Side chains at a nanobody interface with a CRISPR-associated protein

An aspartate sat in a loop on the target, a CRISPR-associated protein from Eubacteriales, presenting a negative charge among mostly basic and hydrophobic neighbours. A nanobody directed at this site was varied one mutation at a time, and each mutant was compared with the working design, meaning the best one so far. All structures and effects on binding were predictions, not measurements, and may be mistaken.

Target sequence: MMKKPFINFTNHSSDKWGSRQREEAEKYGEIMDIPFPAVSALAKEKEIQDMAEKYIERIVRSDPAAVLCQGEFCLAYQVILGLRKRGIVVLAACSERYVEEIGDKREVRFIFEQFRSYL

Starting nanobody: QVQLQESGGGLVQPGGSLRLSCAASGFTISNARMYWVRQAPGEGREWVSVIYPGAGTKYYADSVKGRFTIARDNVKNTLYLLMDSLKSDDTAVYYCAAWIIPVLGGPGTEHWGQGTQVTVSS

In silico complex, binder last:
């Protein structure tokens, strides 16, 4: 059996995920973190395109089963587009926002529900 | 039913050439990630080449780069491996494999042929 990784292309390393999220990712493959880079507010479109090409190549060379991609909108969009053109499954982590009242404070929690494909 | 059937293996001298074929049925080859994988005697399986769906981006293992070419014929639904400048190290059973993504999403499924023997010997 050829092993295909589940690529975590986000700035949230997989060792910080809850067990449900990790288990869902592991249905696709062994999790491999590729940290999503910081993107300067000063970066121009050409720089975004060049960054996207670099990451697309790195990700595709890993022969991924699926890619979780979330980060700076312009870079993420270009990477998602390039991976989808190659028939690679690209996902977002979908979490539900809950607001809890604890004493006089309002607390916001995010609970992972599913991965959803970028169609 | 997904099926993959390899052919074209044989005995060849070093420096020689060979073309492997993999006839696919039960799915459209241009919609799948298609692989050649080889297994030398006493070794594990070694990835050789992949061609991606759609536009057909291709990748090769360093050991075969520049010598092997992966190609597909969408009319015949057939995958090819064109092997040039063969070396004794290329001796192996060559398998065709497919990674097929369900239409509604989720994990892909892996499908294998039976393999075809390539022997490079002087």
């Amino acid at each position: 059996m050829m092993k295909k990784p589940f690529i975590n292309f986000t700035n949230h390393s997989s060792d910080k995920w809850g067990s449900r999220q990790r288990e869902e990712a592991e249905k696709y493959g062994e999790i491999m973190d590729i940290p999503f880079p910081a993107v300067s507010a000063l970066a121009k479109e050409k720089e975004i395109q060049d960054m996207a090409e670099k990451y697309i190549e790195r990700i595709v060379r890993s022969d991924p089963a699926a890619v979780l991609c979330q980060g700076e909108f312009c870079l993420a969009y270009q990477v998602i587009l390039g991976l989808r053109k190659r028939g690679i499954v690209v996902l977002a982590a979908c979490s539900e926002r809950y607001v809890e009242e604890i004493g006089d404070k309002r607390e916001v929690r995010f609970i992972f529900e599913q991965f959803r494909s970028y169609l | 039913q997904v099926q993959l059937q390899e052919s074209g293996g044989g005995l060849v001298q070093p420096g020689g050439s060979l073309r492997l074929s993999c006839a696919a049925s039960g799915f459209t080859i241009s919609n799948a990630r298609m692989y050649w994988v080889r297994q030398a005697p006493g070794e594990g399986r070694e990835w050789v080449s992949v061609i991606y769906p759609g536009a057909g981006t291709k990748y090769y293992a360093d050991s075969v780069k520049g010598r092997f070419t992966i190609a597909r014929d969408n009319v015949k639904n057939t995958l090819y491996l064109l092997m040039d400048s063969l070396k004794s190290d290329d001796t192996a059973v060559y398998y065709c494999a497919a990674w097929i993504i369900p239409v509604l999403g989720g994990p892909g499924t892996e499908h294998w042929g039976q393999g075809t023997q390539v022997t490079v010997s002087s």

Residues are numbered sequentially along each chain, without an antibody numbering scheme. In the starting model, the nanobody's first binding loop, CDR1, met that aspartate, Asp63. CDR2 also reached it and lay against target Val60, Arg86 and Ile88, while CDR3 extended over target Ala65, Val89, Lys27 and Tyr28.

The first mutant had aspartate in place of Glu110, a CDR3 residue that only grazed the target's Met1 and Met2. It ranked about the same, and the starting sequence remained the working design. The shorter acid formed a salt bridge with target Lys4. Pairing charges means giving up some of their contact with water, which may have cancelled the benefit.

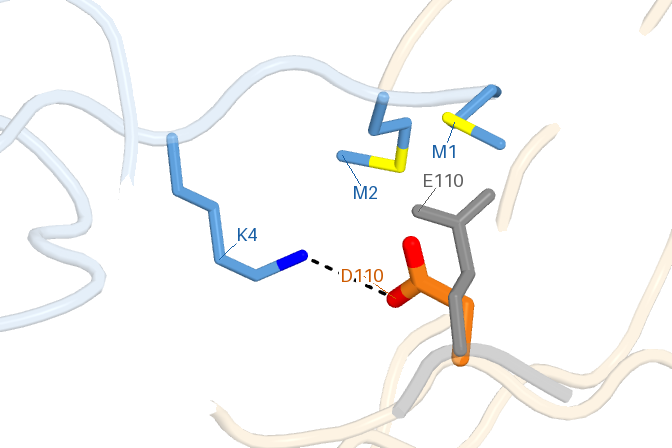
Aspartate in place of Glu110 near target Met1, Met2 and Lys4, with the old side chain gray, the new one orange and target residues blue. Here and below, any dashes link polar atoms that lie close in one sampled model; the discussion ignores those that don't recur across predictions.

Next came phenylalanine in place of Tyr35. This CDR1 tyrosine rested against target Met2, Lys4 and Asp63 and was hydrogen-bonded to Asp63. The mutant ranked far lower and was set aside. It could not be placed on the target with confidence, so there were no new contacts to interpret. Phenylalanine keeps the ring and lacks only the hydroxyl, which suggested that the bond to Asp63 mattered greatly.

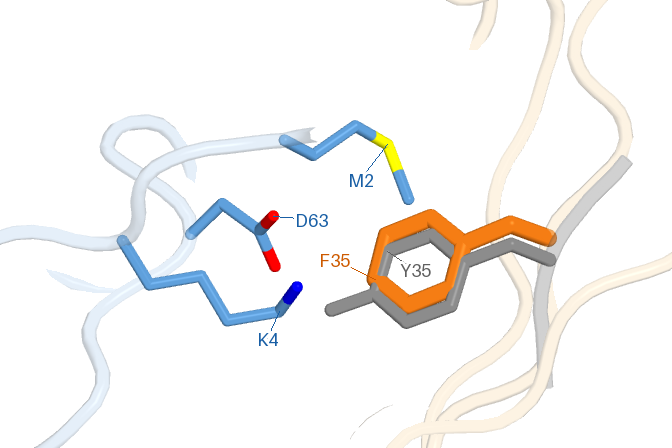
Phenylalanine in place of Tyr35, with target Met2, Lys4 and Asp63.

In CDR2, valine was tried in place of Ala55, which had no consistent contact with the target. The modelled interaction got stronger, and this mutant became the working design. Val55 brushed target Lys85 and Arg86. Elsewhere, binder Thr57 gained a hydrogen bond to Arg86, and framework Trp112 came against target Met1. Lysine and arginine carry their charges on long hydrocarbon stems, so a larger nonpolar group may have helped the loop settle beside them.

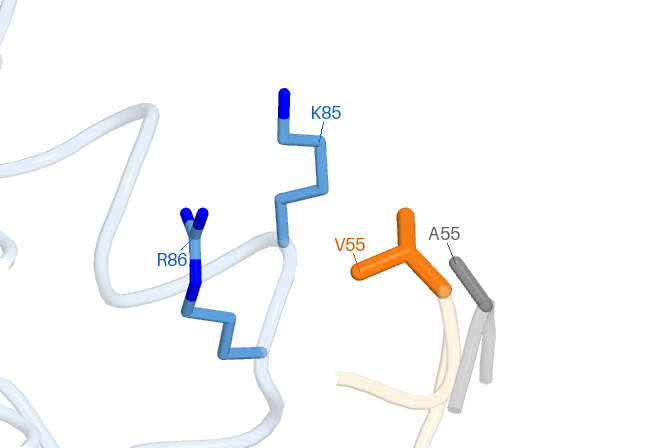
Valine in place of Ala55, beside target Lys85 and Arg86.

Tyrosine in place of Trp99 changed a CDR3 ring that lay against target Lys4 and Ala65. The ranking hardly moved, and tryptophan stayed. Tyrosine reached the same partners. Binder Glu110 traded its contact with target Met1 for a salt bridge with Lys4, and binder Pro53 left target Gly87. Either aromatic side chain apparently covered this patch adequately.

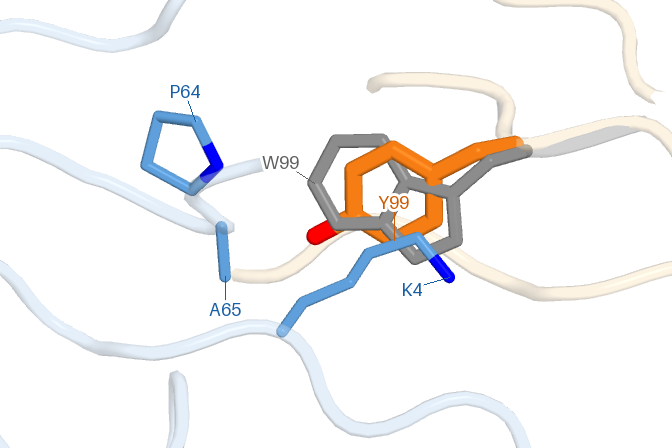
Tyrosine in place of Trp99, with target Lys4, Pro64 and Ala65.

Another mutant carried serine in place of Tyr52. This CDR2 tyrosine sat against target Val60 and Ile88 and made hydrogen bonds to Asp63 and the backbone of Val60. The modelled interaction became much weaker, and the mutation was dropped. No reliable arrangement of the complex emerged. Serine also has a hydroxyl, but it was probably too short to reach the same partners, and it offered no ring to the hydrophobic surface.

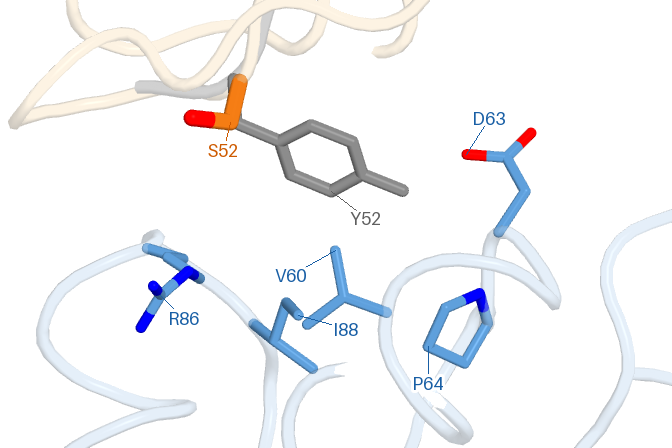
Serine in place of Tyr52, overlaid on the earlier design's pose, with target Val60, Asp63, Pro64, Arg86 and Ile88.

Lysine was then put in place of Arg33, a CDR1 residue that formed a salt bridge with target Asp63 and a hydrogen bond to the backbone of Pro64. This mutant ranked far below the working design, so arginine was retained. Its position on the target was uncertain, although the positive charge had been preserved. Arginine's flat guanidinium group donates hydrogen bonds in several directions, and lysine's amine probably could not engage both acid and backbone in the same way.

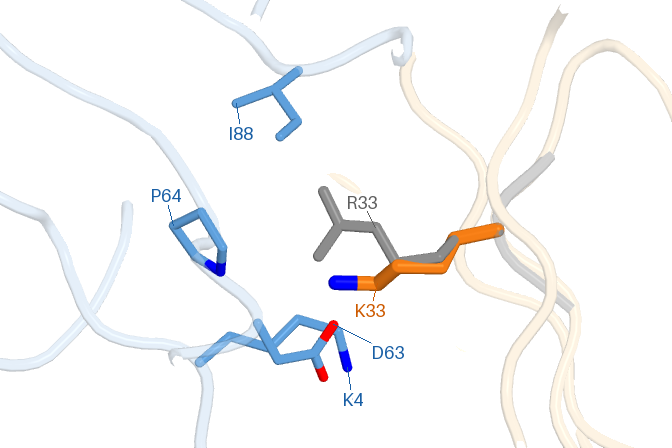
Lysine in place of Arg33, overlaid on the earlier design's pose, with target Lys4, Asp63, Pro64 and Ile88.

Valine in place of Thr57 altered the CDR2 residue that was hydrogen-bonded to target Arg86. The result ranked lower and was not kept. Valine still touched Arg86, as binder Tyr52 now did, but the hydrogen bond was gone. Binder Pro53 and Tyr59 also lost their respective contacts with target Gly87 and Arg61. Because valine and threonine are nearly the same shape, the missing hydroxyl was the likely cause.

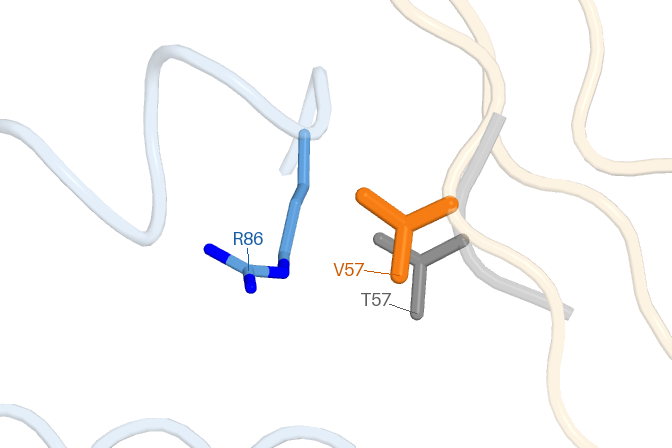
Valine in place of Thr57, next to target Arg86.

In CDR3, proline went in place of Leu104, which made no lasting contact with the target. The mutant ranked higher, and Pro104 joined Val55 in the working design. The proline only skimmed target Leu119, but the backbone of neighbouring Gly105 gained a hydrogen bond to target Tyr28, while binder Pro53 lost touch with target Gly87. Proline restricts backbone rotation, so it may have held CDR3 in a shape suited to the new bond.

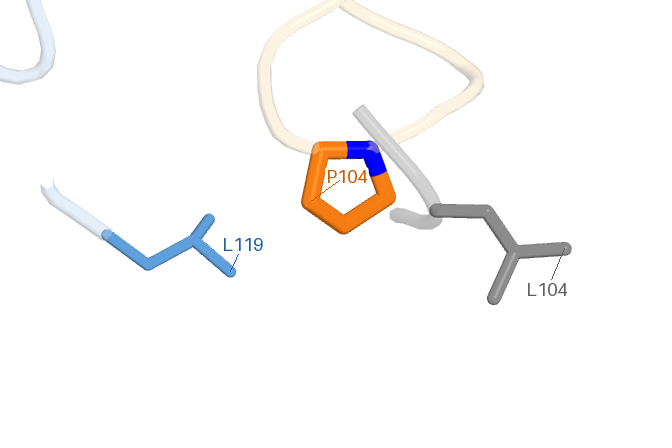
Proline in place of Leu104 near target Leu119, with the earlier binder overlaid on the mutant's pose.

Threonine in place of Asn31 changed a CDR1 residue with no regular partner on the target. The modelled interaction was essentially unchanged, and asparagine remained. Threonine found no partner either, consistent with a position where these small polar side chains contributed little to the interface.

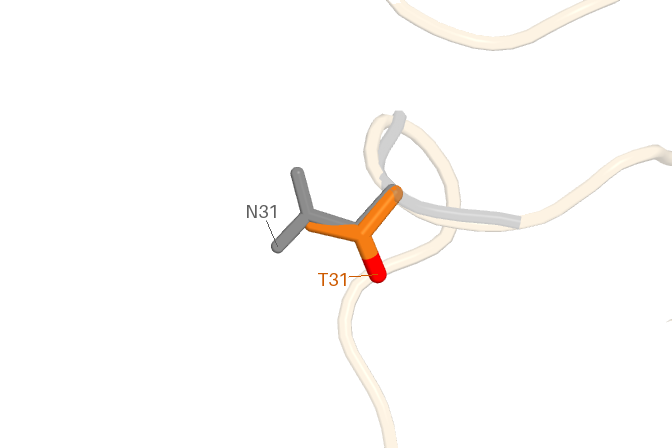
Threonine in place of Asn31, with no target residue near enough to be drawn.

Asparagine was tried in place of Arg33, the partner of target Asp63 and the Pro64 backbone. The ranking fell steeply, and the working design kept its arginine. The mutant had no dependable placement on the target. Asparagine can donate hydrogen bonds but is short and neutral. Taken with the lysine result, this implied that the site needed arginine's combination of reach, charge and bonding geometry.

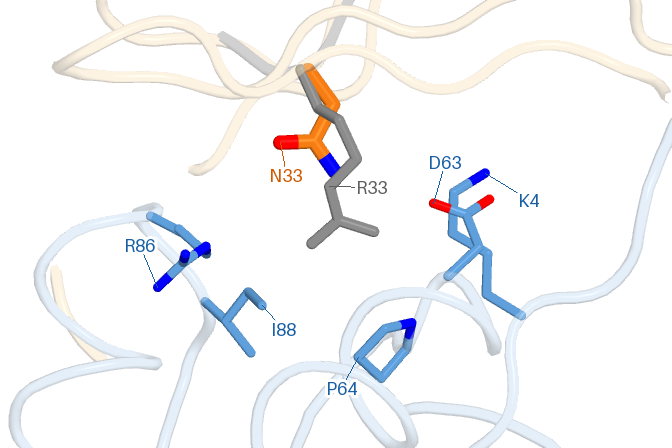
Asparagine in place of Arg33, overlaid on the earlier design's pose, with target Lys4, Asp63, Pro64, Arg86 and Ile88.

Aspartate in place of Glu110 came up again, now in a design carrying Val55 and Pro104, where the glutamate rested on target Met1. The mutant ranked about level with the working design and was not carried forward. Asp110 again formed a salt bridge with target Lys4, and framework Val37 gained contact with target Met2. As before, the ion pair seemed to offer no net advantage.

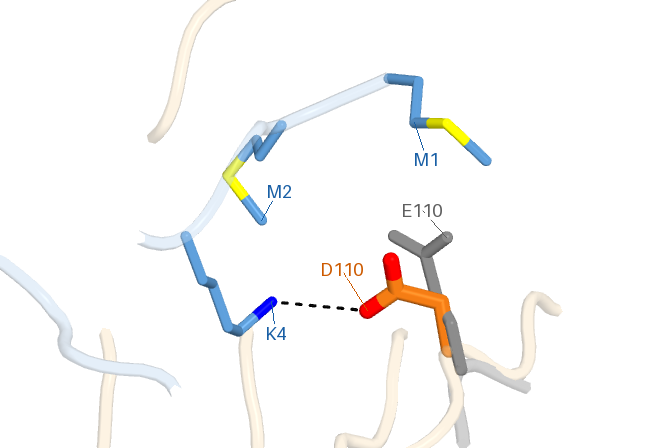
Aspartate in place of Glu110, with target Met1, Met2 and Lys4.

The next mutant had isoleucine in place of Pro104, which lightly touched target Leu119. The modelled interaction got weaker, so proline stayed. Isoleucine had no stable contact with the target, and the bond from binder Gly105 to target Tyr28 disappeared. Both leucine and isoleucine had now failed to support that bond, which favored the idea that loop shape mattered more here than hydrophobic bulk.

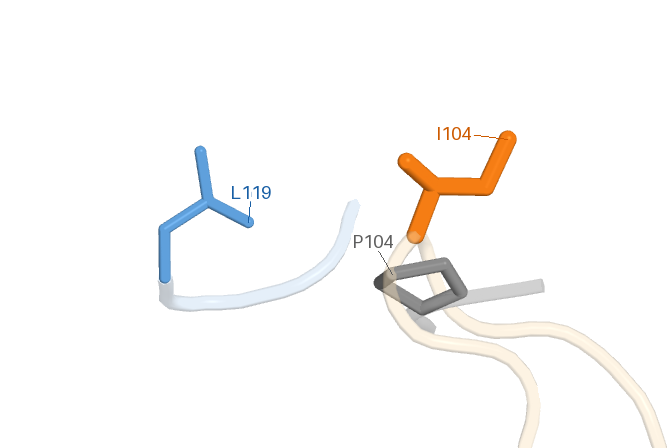
Isoleucine in place of Pro104, near target Leu119.

Arginine in place of Tyr52 replaced the residue that lay on target Val60 and Ile88 and bonded to Asp63 and the Val60 backbone. This mutant ranked far lower and was discarded. Its complex could not be modelled with confidence. Arginine could in principle pair with Asp63, but it would probably bring extra positive charge close to binder Arg33 and target Arg86. Like serine, it also lacked the aromatic ring that seemed to suit this spot.

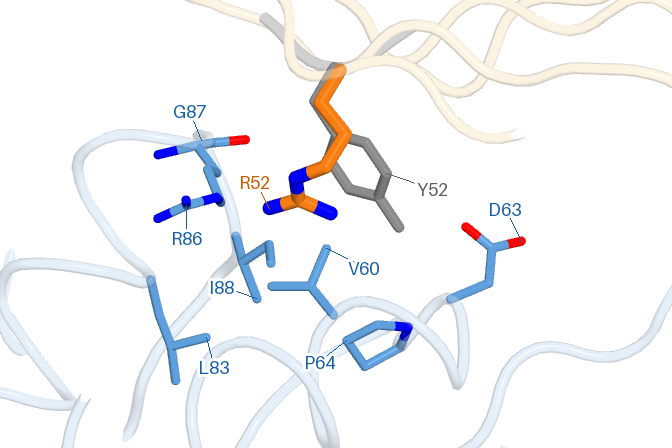
Arginine in place of Tyr52, overlaid on the earlier design's pose, with target residues including Val60, Asp63, Arg86 and Ile88.

In CDR1, phenylalanine was put in place of Ile29, which had no persistent contact with the target. The mutant ranked higher and became the working design. Phe29 had no such contact either, yet binder Tyr52 came against target Arg86, and the backbone of binder Val55 formed a hydrogen bond with that of target Lys85. Direct contacts at position 29 could not explain the gain. The ring may have changed the packing within the nanobody and so shifted CDR2.

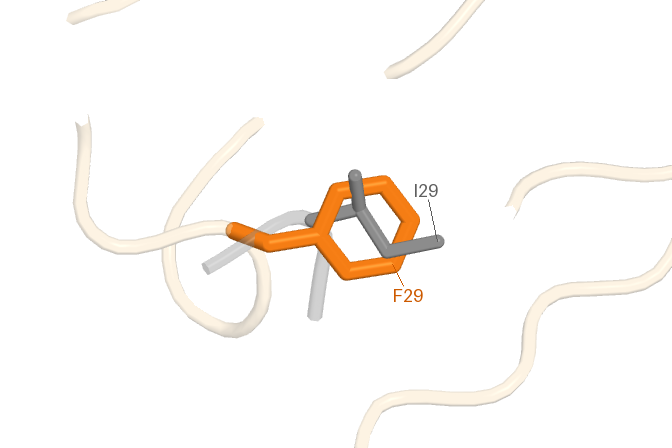
Phenylalanine in place of Ile29, with no target residue close enough to appear.

Isoleucine in place of Val55 enlarged a side chain that by now lay against target Lys85 and Arg86, with its backbone bonded to that of Lys85. There was little change in rank, and valine was kept. Isoleucine made the same contacts. Valine had apparently already supplied the reach that alanine lacked, leaving little for another carbon to add.

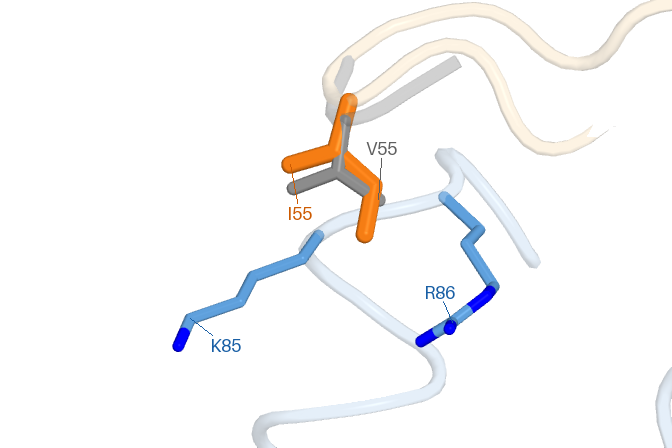
Isoleucine in place of Val55, beside target Lys85 and Arg86.

The best design overall carried phenylalanine in place of Ile29, valine in place of Ala55 and proline in place of Leu104. It ranked far higher than the start, and its interface was predicted with confidence.

Final nanobody: QVQLQESGGGLVQPGGSLRLSCAASGFTFSNARMYWVRQAPGEGREWVSVIYPGVGTKYYADSVKGRFTIARDNVKNTLYLLMDSLKSDDTAVYYCAAWIIPVPGGPGTEHWGQGTQVTVSS

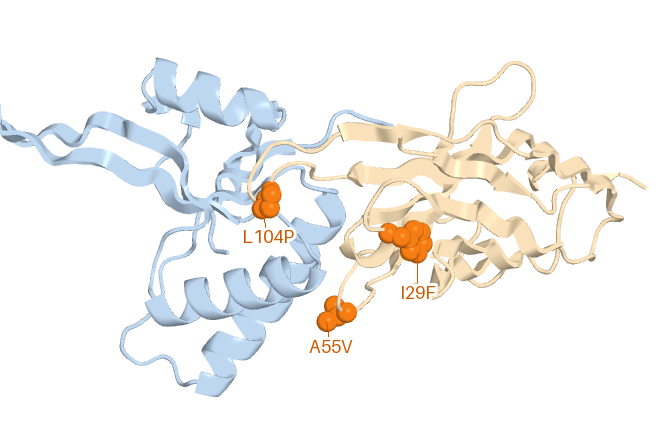
The whole final complex, with the target pale blue, the binder pale orange and the side chains that differ from the start shown as orange spheres.

The predictions favored a binder built around the target's Asp63, with arginine at position 33 and tyrosines at 35 and 52 carrying the interface. Every replacement tried at these positions made the modelled interaction much weaker, even lysine for arginine or phenylalanine for tyrosine. Beside target Lys85 and Arg86, they favored a branched nonpolar side chain at binder position 55, either valine or isoleucine, and threonine's hydroxyl at 57. Tryptophan and tyrosine served about equally at 99, over target Lys4 and Ala65.

Proline at 104 and phenylalanine at 29 were also preferred, probably because they positioned other parts of the binder against the target. A salt bridge from position 110 to target Lys4 brought no clear predicted benefit. The changes to avoid were those that disturbed the hydrogen bonds around target Asp63, removed the hydroxyl facing target Arg86, or exchanged the binder's Pro104 for a bulky aliphatic residue.